Changes to a minibinder against bacterial ribosomal protein uS15

The binder covered a largely helical face of uS15, a protein of the bacterial small ribosomal subunit, where exposed hydrophobic side chains lay among arginines and lysines. All structures, and the direction of every shift in binding, were computed rather than measured.

Target sequence: MNVSTPETIAAFQKNSNDTGSAPVQIALLTDRINNLTTHFKTHKSDRHSRHGLLKIIRKRQKQLKYLKRTDSEQYYHVIKQLGIRDK

Starting binder, 69 residues: QELISKKELVKELSKVYKIDELEELVELMDEEQVQLVANQFREAIKKKGGISENDFFYIMAKILVKKNQ

Predicted starting complex, target first:
Amino acid sequence: MNVSTPETIAAFQKNSNDTGSAPVQIALLTDRINNLTTHFKTHKSDRHSRHGLLKIIRKRQKQLKYLKRTDSEQYYHVIKQLGIRDK
Amino acid sequence: QELISKKELVKELSKVYKIDELEELVELMDEEQVQLVANQFREAIKKKGGISENDFFYIMAKILVKKNQ
Repeated sequence: MNVSTPETIAAFQKNSNDTGSAPVQIALLTDRINNLTTHFKTHKSDRHSRHGLLKIIRKRQKQLKYLKRTDSEQYYHVIKQLGIRDK
Repeated sequence: QELISKKELVKELSKVYKIDELEELVELMDEEQVQLVANQFREAIKKKGGISENDFFYIMAKILVKKNQ
């Protein structure tokens, strides 16, 4: 797993105390998704790994929907920065 | 090239695969992603021996999470 958590948090924080906001959570979940899909490519995934990946994807989608509803300007910034498809 | 709905795509996938995870992925997709999956499925059923459910899950997951970079 290649997760760069401090750098990811710093890129989207409003301040140093921001560890749970939607943009930060979306960035962290995106890093995990990318790491897991890269891992799946190099190793065959089992059923447990598939369910785990789906849970993370669902959590990110929930955060993205929330952010789009509450702060659309920040939403478009986040998806552009992270390369996420607009839904 | 005919457009397919999510409901239609799930129906077609269920003819070949056990669909618990695949249906869930389709529900998360937008229209473009659904069409990409449908294209991949059509190619998969042409292939001798087909593509396993696990391998197709991987294909769908990559389509769902693919960056625009």

Each trial altered the best binder so far, called the parent, and was compared with it.

Trial 1. The changes were p.Met29Leu and p.Phe57His. Met29 had grazed target Lys87, while Phe57 lay against target Arg50, Leu53 and Leu54. The variant ranked worse and was discarded. It could not be placed reliably on the target; a smaller, more polar ring may have suited the leucines poorly, although neither change was tested alone.

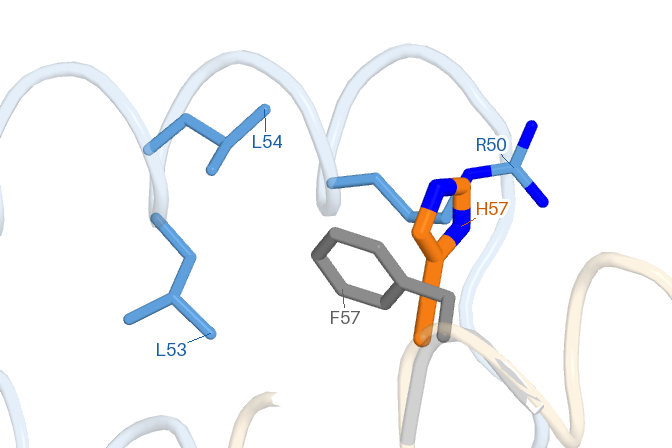
Binder p.Phe57His overlaid on the parent's pose near target Arg50, Leu53 and Leu54, with the old side chain gray, the new orange and target residues blue. Here and below, any dashes link polar atoms that lie close in one sampled model; the text goes by what most predictions agree on, which may be fewer bonds.

Trial 2. This trial combined p.Leu28Phe and p.Ala61Ile. Leu28 had touched target Ile57 and Arg58, with a backbone hydrogen bond to Lys87; Ala61 scarcely reached target Leu53. Predicted binding improved, and both changes were kept. Phe28 added target Gln61 but lost the hydrogen bond, while Ile61 settled against target Leu53. Either larger side chain could have buried more surface.

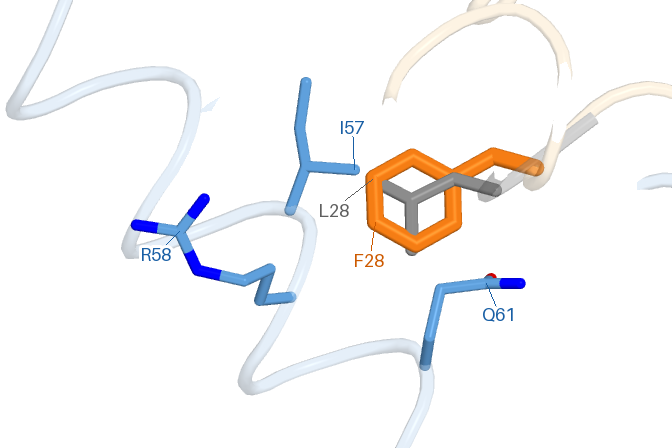
Binder p.Leu28Phe with target Ile57, Arg58 and Gln61.

Trial 3. Here p.Glu24Asp shortened a salt-bridge partner of target Arg58, and p.Asp55Met replaced a residue without steady target contact. The pair was predicted to impair binding and was dropped. Asp24 kept the bridge but no longer packed against the arginine, a possible cost that Met55 offset with no lasting contact.

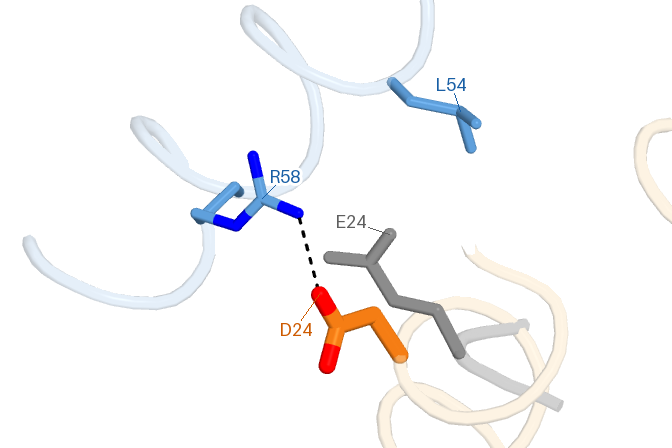
Binder p.Glu24Asp with target Leu54 and Arg58.

Trial 4. The changes p.Glu24Arg and p.Glu32Arg replaced glutamates paired with target Arg58 and Arg85, respectively. Predicted binding was reduced, so the parent stood. Both salt bridges became encounters between positive charges, and binder Glu21 lost its bridge to target Arg50. Repulsion was the likely cause.

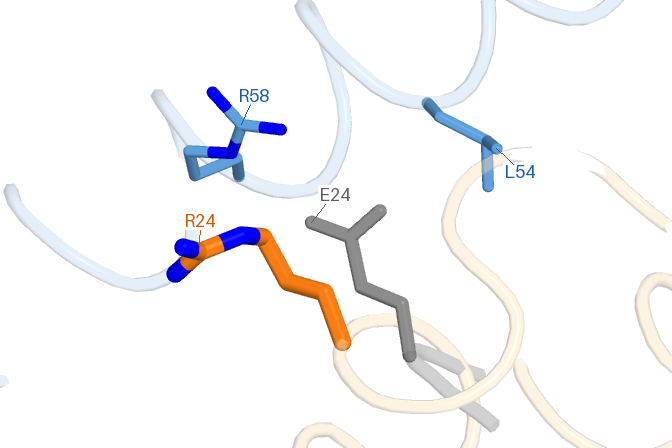
Binder p.Glu24Arg with target Leu54 and Arg58.

Trial 5. The single change p.Lys62Glu affected a lysine with no persistent target contact in the parent. Predicted binding was essentially unchanged, and the lysine stayed. Glu62 formed a salt bridge with target Lys41, and binder Tyr58 gained a hydrogen bond to target Ser45, but binder Glu21 lost one to target His51. These effects may have cancelled.

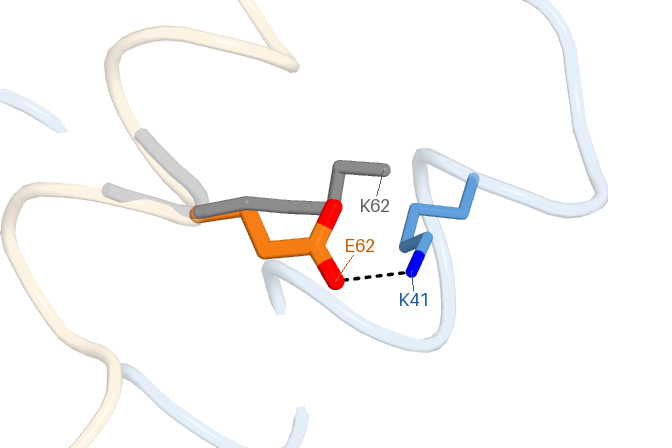
Binder p.Lys62Glu with target Lys41.

Trial 6. In p.Ile19Arg and p.Phe57Asp, charges replaced two residues that rested on target Arg50; Phe57 also touched target Leu54. The variant underperformed in silico and was set aside. The binder shifted: Arg19 had no steady partner, Asp57 added a hydrogen bond to target His51, and Glu21 swapped its bridge from target Arg50 to Arg58. Losing hydrophobic bulk may have unsettled the original fit.

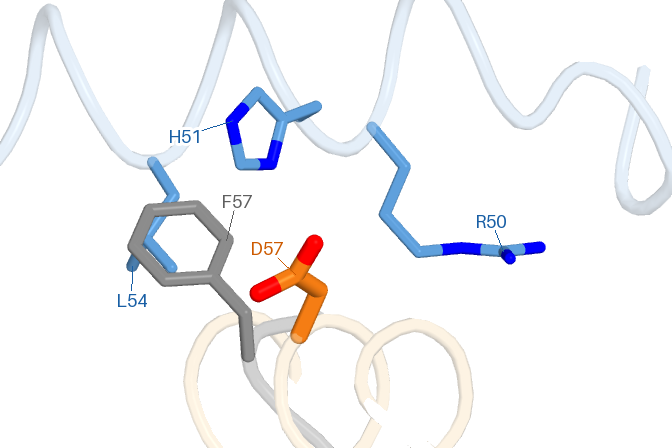
Binder p.Phe57Asp with target Arg50, His51 and Leu54, the parent overlaid on the new pose.

Trial 7. The reversion p.Phe28Leu accompanied p.Asn54Gln. Phe28 had covered target Ile57, Arg58 and Gln61, and Asn54 hydrogen-bonded to target Arg50. This design was predicted to bind better and became the parent. Leu28 lay along target Arg58 with backbone hydrogen bonds to Gln61 and Lys87, Gln54 met target Lys44, and binder Val65 reached target Ile57. Either change might have improved the seating.

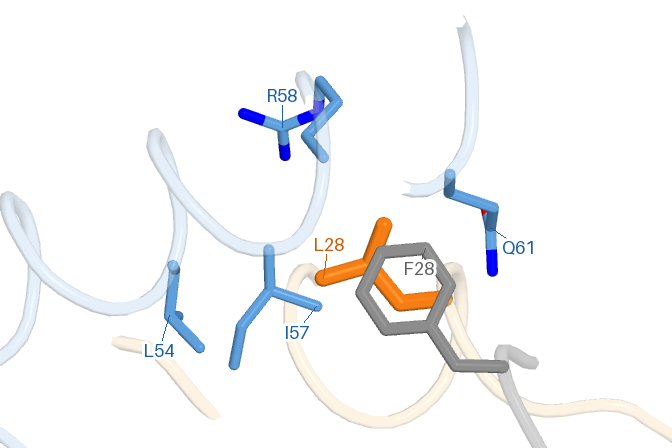
Binder p.Phe28Leu with target Leu54, Ile57, Arg58 and Gln61.

Trial 8. The changes p.Gln54Asn and p.Lys67Gly altered residues touching target Lys44 and Gly83, respectively. The result ranked worse, and neither was kept. Asn54 regained its hydrogen bond to target Arg50, whereas Gly67 only brushed target Arg85. Lost packing or a more flexible binder loop could have been responsible.

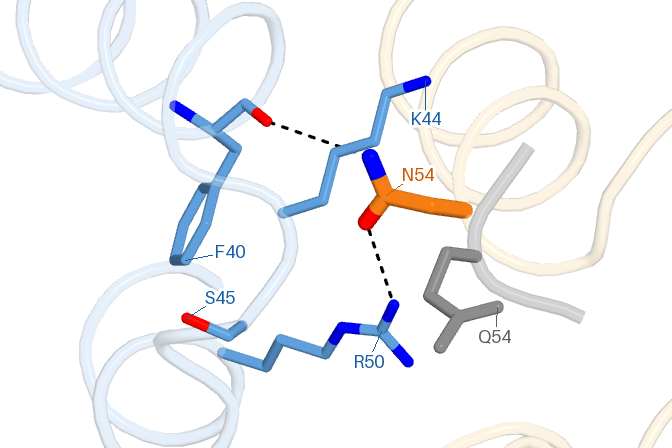
Binder p.Gln54Asn with target Phe40, Lys44, Ser45 and Arg50.

Trial 9. This trial paired p.Asp20Asn with p.Leu28Val. Asp20 had marginal contact with target Arg47, and Leu28 leaned on target Arg58. The variant was predicted to bind far worse and was discarded. Asn20 had no steady partner, Val28 packed against target Gln61 instead of Arg58, and binder Val65 left target Ile33 and Ile57. The shorter, branched valine may have disturbed packing beyond its own site.

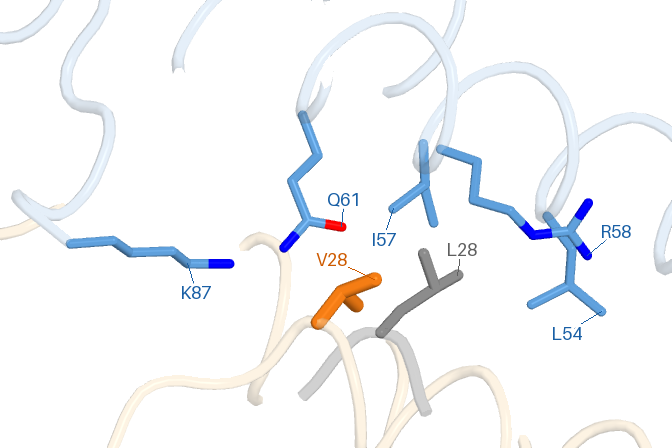
Binder p.Leu28Val with target Leu54, Ile57, Arg58, Gln61 and Lys87.

Trial 10. Here p.Leu28Asp replaced the leucine on target Arg58, and p.Glu32Phe a glutamate bridged to target Arg85. Predicted binding was greatly reduced, leaving the parent in place. Asp28 formed a salt bridge with target Arg58, but Phe32 hardly touched target Arg85. The new charge pair apparently could not make up for losing the leucine, the old bridge, or both.

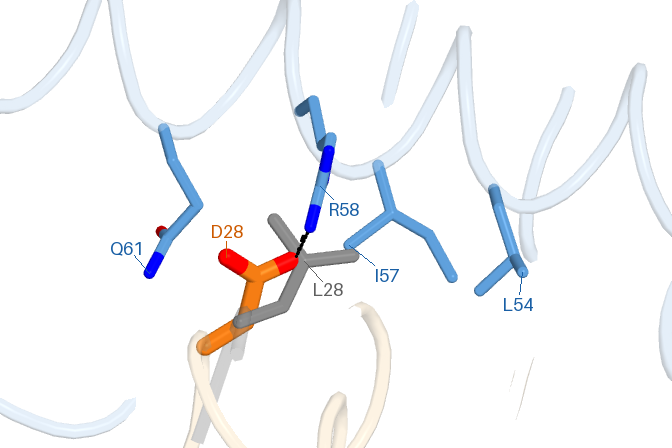
Binder p.Leu28Asp with target Leu54, Ile57, Arg58 and Gln61.

Trial 11. The sole change, p.Lys66Met, replaced a loop lysine that skimmed target Arg85. It was predicted to improve binding and was carried forward. Met66 packed against that arginine, and binder Asp30 gained contact with target Lys87. A neutral, flexible chain could presumably lie along the arginine without charge repulsion.

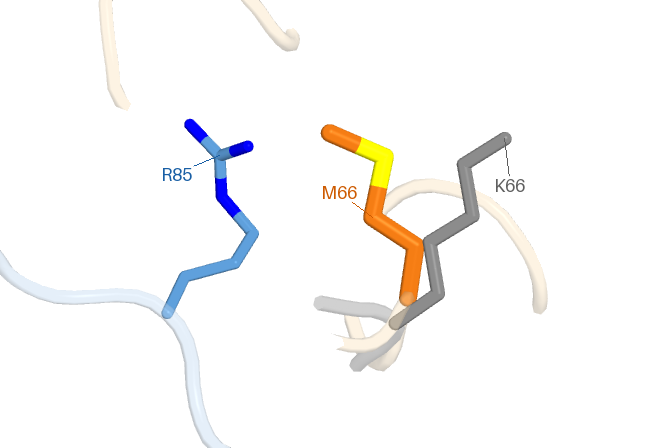
Binder p.Lys66Met with target Arg85.

Trial 12. The changes p.Gln33Glu and p.Lys67Ile affected residues resting on target Arg85 and Gly83, respectively. The variant ranked far worse and was dropped. No dependable model of the complex emerged, so contacts could not explain the result.

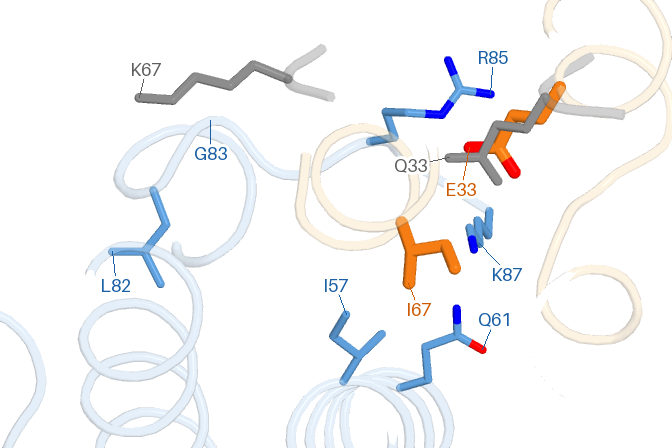
Binder p.Lys67Ile and p.Gln33Glu overlaid on the parent's pose near target Ile57, Gln61, Leu82, Gly83, Arg85 and Lys87.

Trial 13. This trial joined p.Glu24Asn and p.Met66Val. Glu24 had touched target Leu54 and bridged to Arg58, while Met66 lay on target Arg85. The design underperformed the parent in silico and was not kept. Asn24 retained only glancing contacts and Val66 no steady ones. Losing the charge, the reach, or both probably mattered.

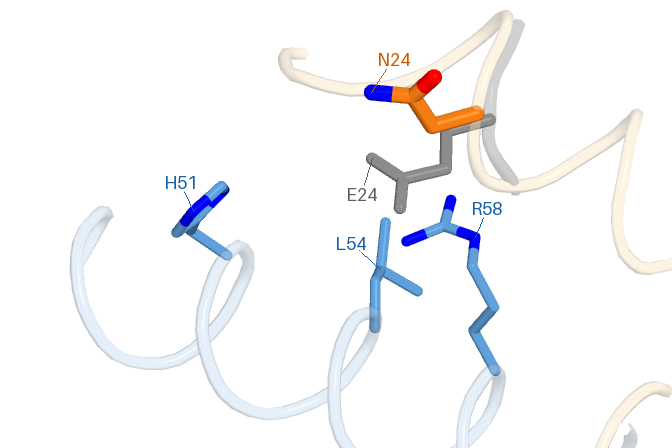
Binder p.Glu24Asn with target His51, Leu54 and Arg58.

Trial 14. The changes p.Glu27Asp and p.Phe41His involved residues without steady target contacts. The variant ranked better and became the parent. Asp27 formed a salt bridge with target Arg58, while His41 stayed off the interface. The bridge was a plausible cause, though an effect of His41 within the binder was not excluded.

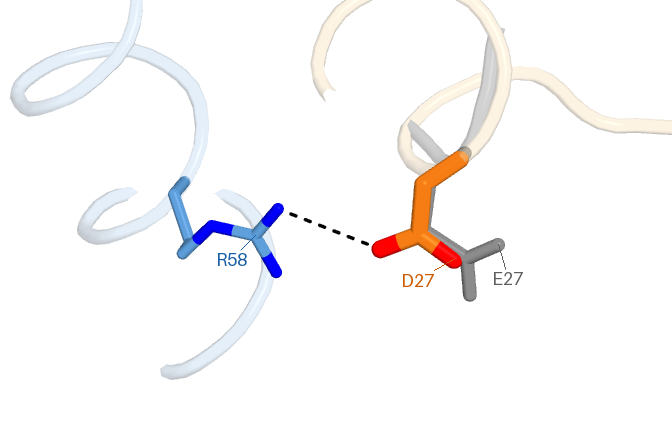
Binder p.Glu27Asp with target Arg58.

Trial 15. Here p.Tyr58Val accompanied p.Val65Met. Tyr58 had spanned target Phe40, Lys41 and Lys44, and Val65 sat against target Ile33 and Ile57. The pair was predicted to impair binding severely and was discarded. Val58 made no lasting contact, and Met65 held only target Ile33. Removing the broad aromatic ring probably contributed.

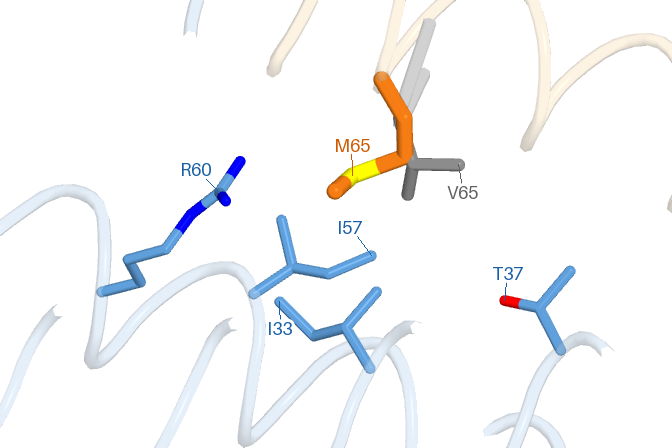
Binder p.Val65Met with target Ile33, Thr37, Ile57 and Arg60.

Trial 16. The change p.Val65Met, again at the site facing target Ile33 and Ile57, came with p.Lys67Pro, at a lysine loosely touching target Asn34, Leu82, Gly83 and Arg85. Predicted binding was reduced, and the parent stood. Met65 reached both isoleucines and Pro67 remained peripheral, but binder Tyr58 lost target Phe40 and Lys44. Extra bulk or a constrained loop may have displaced the helix.

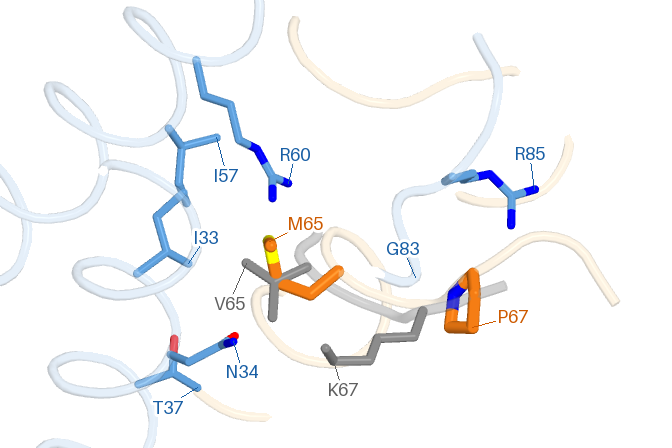
Binder p.Val65Met and p.Lys67Pro with target Ile33, Asn34, Thr37, Ile57, Arg60, Gly83 and Arg85.

The best design came from trial 14 and was predicted to bind far better than the start. It carried p.Glu27Asp, p.Phe41His, p.Asn54Gln, p.Ala61Ile and p.Lys66Met.

Final sequence: QELISKKELVKELSKVYKIDELEELVDLMDEEQVQLVANQHREAIKKKGGISEQDFFYIMIKILVMKNQ

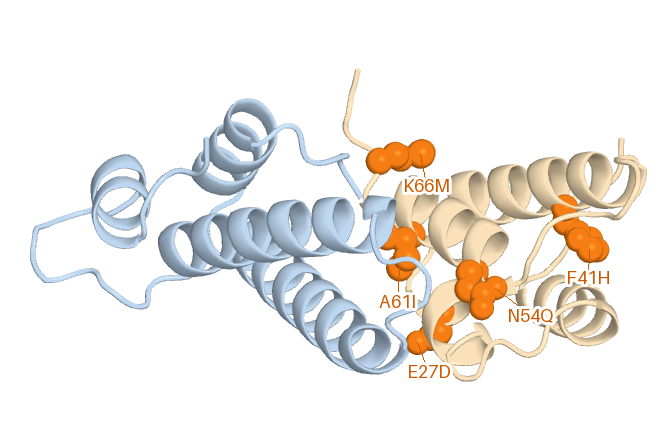
The final complex, with the target pale blue, the binder pale orange and side chains differing from the start as orange spheres.

Overall, the predictions favored a hydrophobic center bordered by acidic residues. In the best design, binder aromatics Phe57 and Tyr58 covered target Phe40 and nearby basic side chains, while aliphatic Leu25, Ile61, Leu64 and Val65 met the target patch of Ile33, Leu53, Leu54 and Ile57. Uncharged binder Leu28, Gln54 and Met66 lay against target Arg58, Lys44 and Arg85, respectively. Around them, binder Glu21 and Glu53 paired with target Arg50, Glu24 and Asp27 with target Arg58, Asp30 and Glu32 with target Arg85, and Asp55 with target Lys44.

The predictions disfavored variants that removed either interface aromatic, shortened Leu28 or Glu24, enlarged Val65, replaced Lys67 or set positive charges against the target's arginines. An added salt bridge did not by itself ensure a predicted gain. Because most changes came in pairs, these preferences remained inferences, and only methionine at binder position 66 was isolated as a predicted improvement.